Designing an antibody Fv against barrier-to-autointegration factor-like protein

The target is barrier-to-autointegration factor-like protein from Myripristis murdjan: MNSSNKHQNFVSKPMEDKAVTDMPGIRGALGKRLQKQGFDKAYMLLGKFVAHKKNTEKFAKWLRETFGASAQQADICTRSLQEWCEIFLSTPTSCLDTTTSRPDTPTSCLDTPTSW

The starting Fv, with heavy (HC) and light (LC) chains each numbered sequentially: VH: QVQLPESGPRLVKPSETLSLTCSVSGESINIVNYRWTWIRQHPGKGLEWIGNILFTGSTKYSPSLKTRLTISIDTSKNQFYLRLNSATAADTAVYYCARLNESYDDDEGVSAYMDVWGQGTTVTVSS VL: DIVMTQSPLSLPVTPGEPASISCRSSQSSEDSSLLSIYDWYLQKPGQSPQLLIYLVSKRASGVPDRFSGSGSGTYFTLKISRVEAEDVGVYYCMQSTLSSSTFGQGTKVEIK

Every structure and outcome here is a computed view of the interface, not a laboratory measurement.

1. Problem: This candidate changes N to T at HC position 30, which has no stable target contact, and G to A at HC position 109, which grazes target Q72 and I76. What is the expected effect on binding? Solution: It is likely much weaker, so the starting Fv remains the working design. No reliable pose emerges. CDR-H3 may need glycine's flexibility, but neither mutation is tested alone.

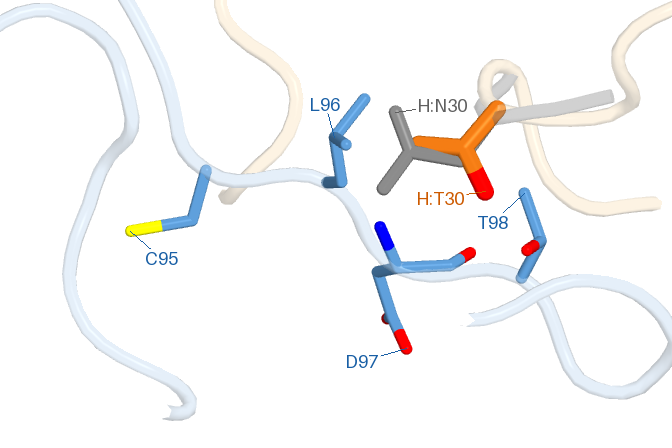
HC N to T at position 30, overlaid on the earlier pose, with the old side chain gray, the new orange and target C95 to T98 blue. Here and below, any dashes link polar atoms that lie close in one sampled model; the text follows the consensus of the predictions, so the two can differ.

2. Problem: HC F55 rests against target I87, and HC D105 hydrogen-bonds to target S3. Briefly, what do F to M at position 55 and D to E at position 105 do to binding? Solution: They are predicted to impair it severely. The complex cannot be modelled with confidence, so contacts offer no explanation.

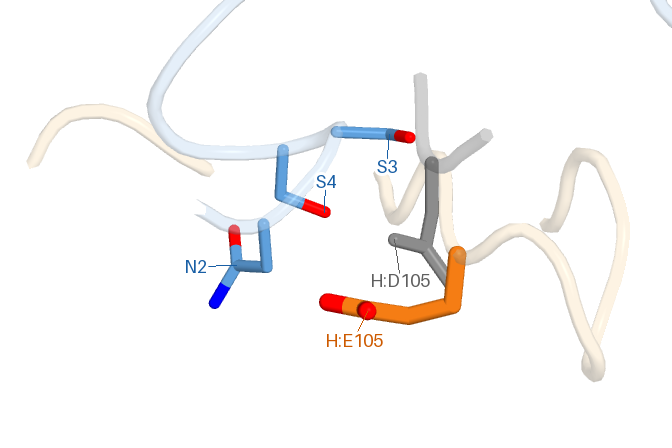
HC D to E at position 105, with target N2, S3 and S4.

3. Problem: HC T56 touches target I87 and bonds to the E86 backbone, while HC Y104 lies against target H7, R79 and S80 and hydrogen-bonds to E83. Should I prioritize T to N at position 56 with Y to G at position 104? Solution: No, predicted binding falls steeply. N56 keeps only the backbone bond, G104 scarcely reaches the target, and the pose shifts. Removing the ring probably matters, though both mutations shed contacts.

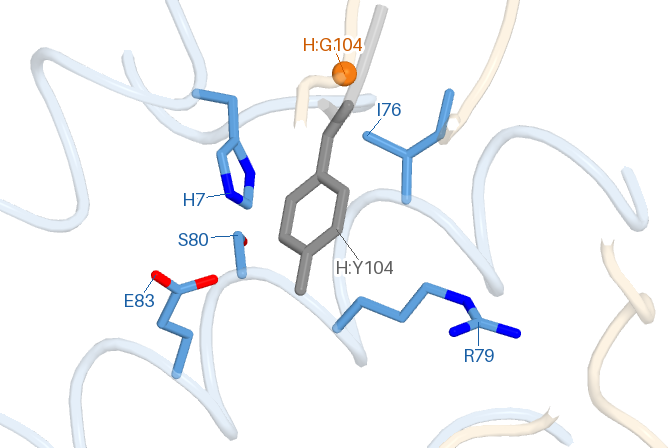
HC Y to G at position 104, with target H7, R79, S80 and E83.

4. Problem: HC V110, in CDR-H3, nestles against target I76 and R79. How should V to Y at position 110 compare with the working design? Solution: Binding is expected to weaken. Tyrosine keeps R79 but loses I76, and packing elsewhere on target Q8, S80 and D75 disappears, suggesting the ring is too bulky.

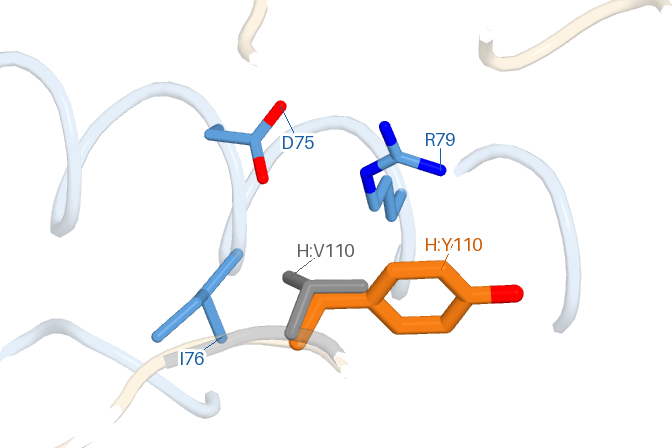
HC V to Y at position 110, with target D75, I76 and R79.

5. Problem: HC S103 brushes target S4, and LC T97 brushes target R79. What do S to D at position 103 and T to D at position 97 do? Solution: They impair modelled binding. D103 settles against S4 and D97 remains marginal, while HC Y104 loses its bond to target E83. The added charges may unsettle CDR-H3.

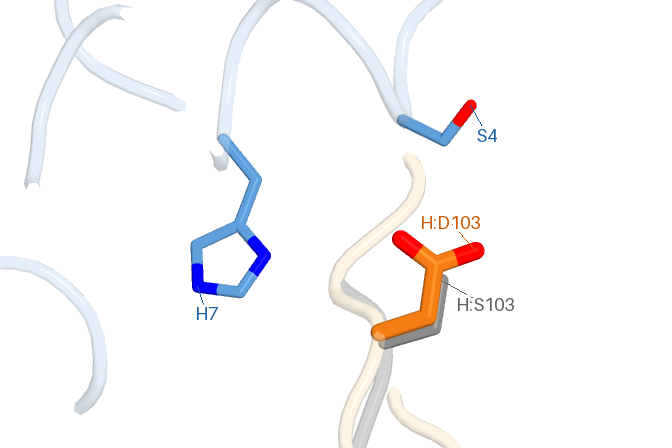
HC S to D at position 103, with target S4 and H7.

6. Problem: LC L34, in CDR-L1, sits among target helix residues T56, E57, A60, D75 and T78. Is L to M at position 34 worth prioritizing? Solution: Yes, predicted binding rises, and this becomes the working design. Methionine keeps all those neighbours except A60, so the contacts do not explain the gain. Its flexible, unbranched chain may fit more comfortably.

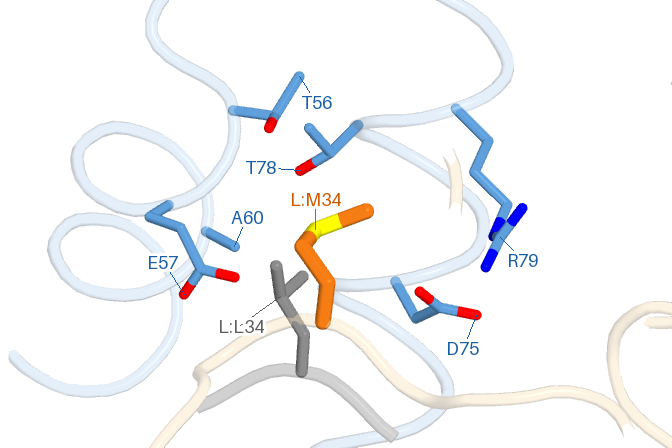
LC L to M at position 34, with target T56, E57, A60, D75 and T78.

7. Problem: HC Y104 now lies across target H7, I76, R79 and S80 and bonds to E83. What is expected from Y to T at position 104? Solution: Predicted binding is weaker than the working design's. Threonine touches H7 and forms a backbone-to-backbone bond with target S4 in a shifted pose. It seems too short to reach the helix carrying R79 and E83.

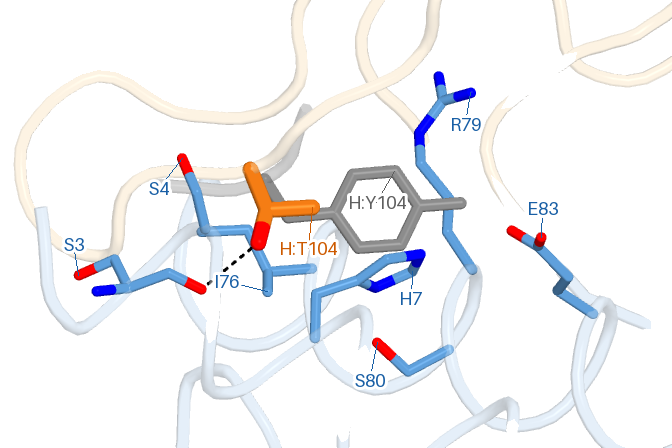
HC Y to T at position 104, with target S4, H7, R79 and E83.

8. Problem: HC E102 sits near the similarly charged target E83, and LC M34 contacts target T56, E57, D75 and T78. Briefly, what about E to R at position 102 with M to V at position 34? Solution: The pair impairs computed binding. R102 makes a salt bridge with E83, but V34 loses D75 and T78. Lost packing may outweigh the better charge match, although neither effect is isolated.

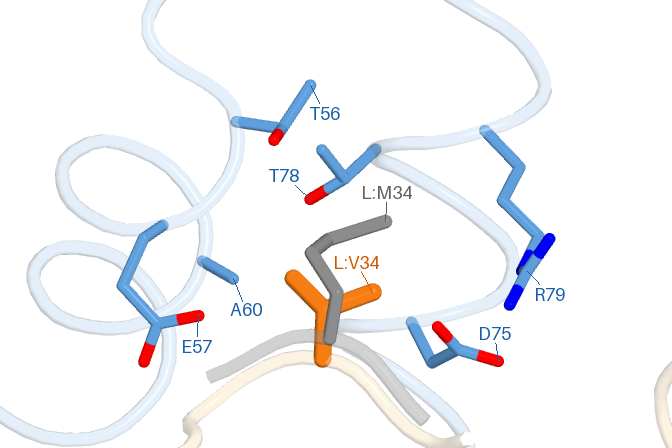
LC M to V at position 34, with target T56, E57, D75 and T78.

9. Problem: LC L35 leans on target A71, Q72 and D75, and its backbone bonds to D75 and R79. Should I prioritize L to N at position 35? Solution: No, predicted binding falls. The backbone bonds survive, but contact with A71 and Q72 goes, suggesting this spot prefers a nonpolar side chain.

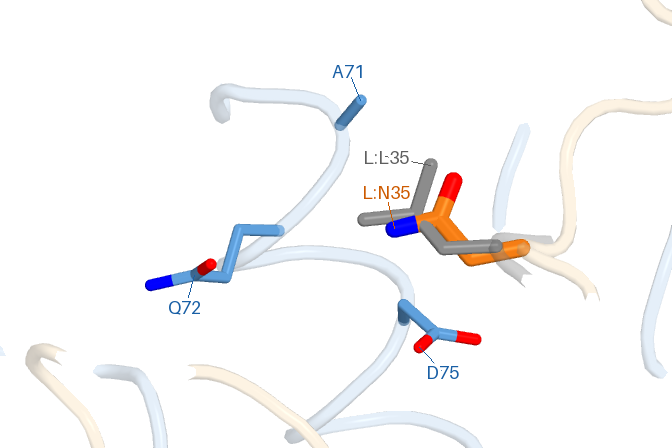
LC L to N at position 35, with target A71, Q72 and D75.

10. Problem: LC M34 lies between target T56, E57, D75 and T78. How is M to F at position 34 expected to fare? Solution: Modelled binding weakens. Phenylalanine keeps those contacts and adds A60, but LC S33 loses its packing against target A60 and K61, and LC L35 leaves target A71. Although S33 gains hydrogen bonds, the rigid ring may push the loop out of place.

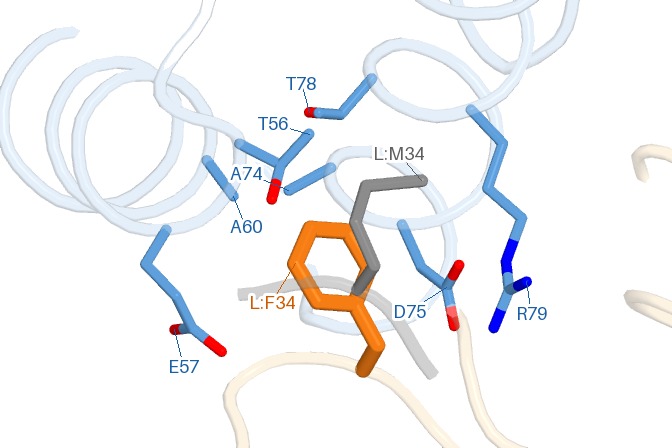
LC M to F at position 34, with target T56, E57, A60, D75 and T78.

11. Problem: HC Y104 spans target H7, I76, R79, S80 and E83. In short, what does Y to Q at position 104 do? Solution: It greatly impairs predicted binding. Glutamine hydrogen-bonds to target S4, H7 and S80 but gives up I76, R79 and E83, while HC D106 trades its salt bridge from target K6 to R27. New polar bonds apparently cannot replace tyrosine's broad face and reach.

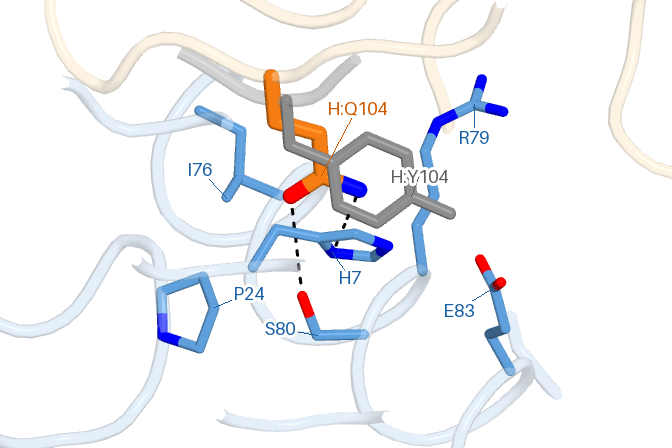
HC Y to Q at position 104, with target H7, R79, S80 and E83.

12. Problem: HC T56 contacts target E86 and I87, while LC S33 touches target A60 and K61 and bonds through its backbone to E57. Do T to S at position 56 and S to Y at position 33 deserve priority? Solution: Yes, predicted binding rises, and both enter the working design. Y33 keeps serine's contacts and adds packing and a backbone bond with target R64, plus a hydrogen bond to E65. S56 still holds the E86 backbone but releases I87, which HC L54 now touches. Tyrosine's wider coverage is a plausible cause, but the mutations are not separated.

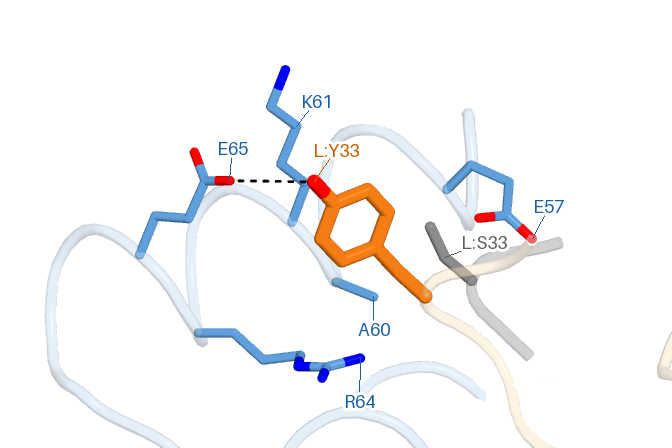
LC S to Y at position 33, with target A60, K61, R64 and E65.

13. Problem: LC L98, in CDR-L3, rests on target T56, R79 and Q82. What outcome is expected for L to E at position 98? Solution: Computed binding falls below the working design's. Glutamate hydrogen-bonds to T56 but loses R79 and Q82 and sits near target E57, which probably repels it. HC E102 gains a salt bridge to R79, while HC Y104 loses target S80 and E83.

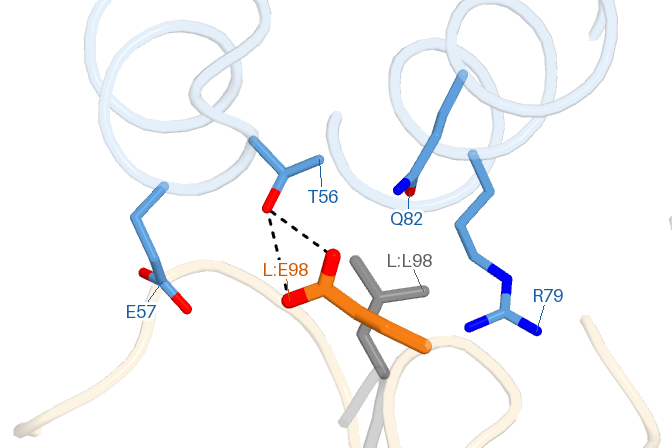
LC L to E at position 98, with target T56, E57, R79 and Q82.

14. Problem: HC S28, in CDR-H1, makes no lasting target contact. Briefly, how does S to N at position 28 affect binding? Solution: No clear effect is predicted, and the working design keeps serine. Asparagine also finds no steady partner, which probably explains the result.

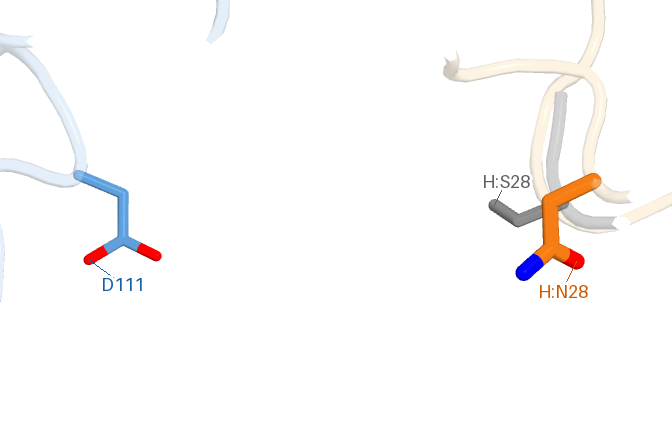
HC S to N at position 28, with target D111.

15. Problem: HC N30 only skims target D111, and HC I31 has no stable contact. Should I prioritize N to T at position 30 with I to P at position 31? Solution: Yes, predicted binding rises, and both are carried forward. Neither new residue engages the target steadily, so contacts give no explanation; proline may stiffen CDR-H1 in a useful shape. Since T30 is tolerated here, HC A109 becomes the likelier culprit in candidate 1.

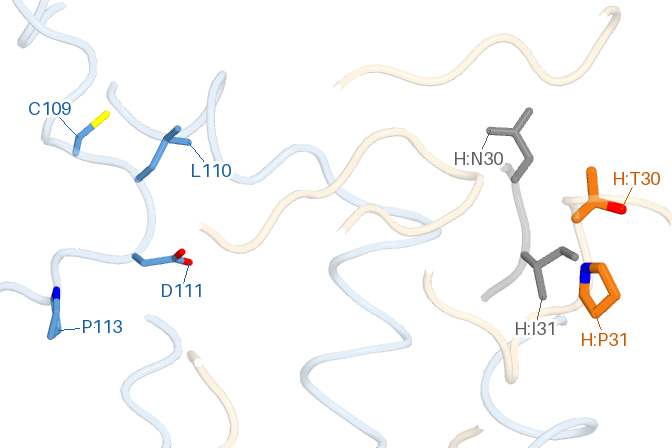
HC N to T at position 30 and I to P at position 31, with target C109, L110, D111 and P113.

16. Problem: HC R35 forms a salt bridge with target E86, and LC L35 lies against target A71, Q72 and D75. What is expected from R to S at HC position 35 with L to H at LC position 35? Solution: Predicted binding is far weaker, and the working design stands. No dependable pose results. Losing the salt bridge, the leucine's packing or both could be responsible.

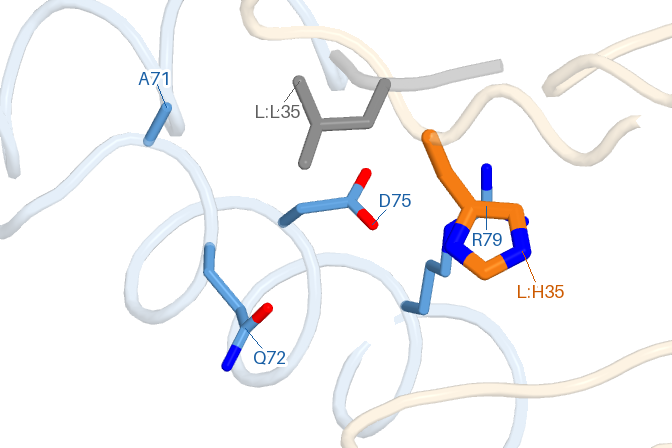
LC L to H at position 35, overlaid on the earlier pose, with target A71, Q72, D75 and R79.

The best design carries HC T30, P31 and S56 with LC Y33 and M34, and is predicted to bind far better than the start: VH: QVQLPESGPRLVKPSETLSLTCSVSGESITPVNYRWTWIRQHPGKGLEWIGNILFSGSTKYSPSLKTRLTISIDTSKNQFYLRLNSATAADTAVYYCARLNESYDDDEGVSAYMDVWGQGTTVTVSS VL: DIVMTQSPLSLPVTPGEPASISCRSSQSSEDSYMLSIYDWYLQKPGQSPQLLIYLVSKRASGVPDRFSGSGSGTYFTLKISRVEAEDVGVYYCMQSTLSSSTFGQGTKVEIK

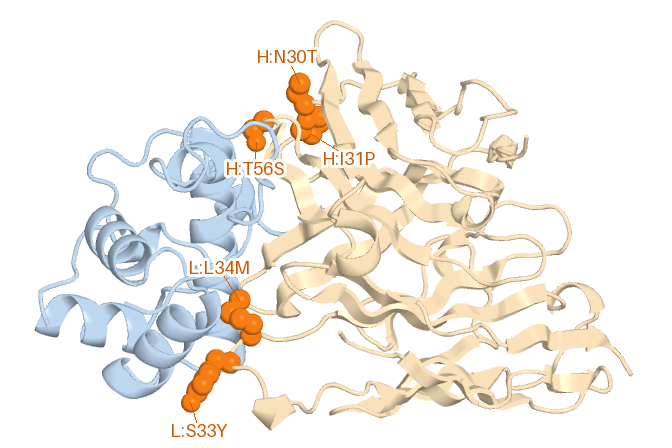
The final complex, with the target pale blue, the binder pale orange and side chains that differ from the start as orange spheres.

The predictions favor a binder that covers the target's helices with well-fitted side chains. In CDR-H3, that means tyrosine at HC 104, reaching from target H7 to R79 and E83, and a compact valine at HC 110 against target I76. On the LC, they favor flexible methionine at 34, leucines at 35 and 98, and tyrosine at 33, tested only alongside HC S56. Threonine and proline at HC 30 and 31 help as a pair without steady target contact.

The final model also retains salt bridges from HC R35, D106 and D107 to target E86, K6 and R27, respectively, and places nonpolar HC V32, L54 and F55 around target I87, though none is tested singly. The predictions argue against replacing HC Y104 with smaller polar residues, putting rings at HC 110 or LC 34, making LC 35 polar, or placing an acid at LC 98 near target E57. Extra hydrogen bonds or salt bridges do not appear to make up for losing this core packing.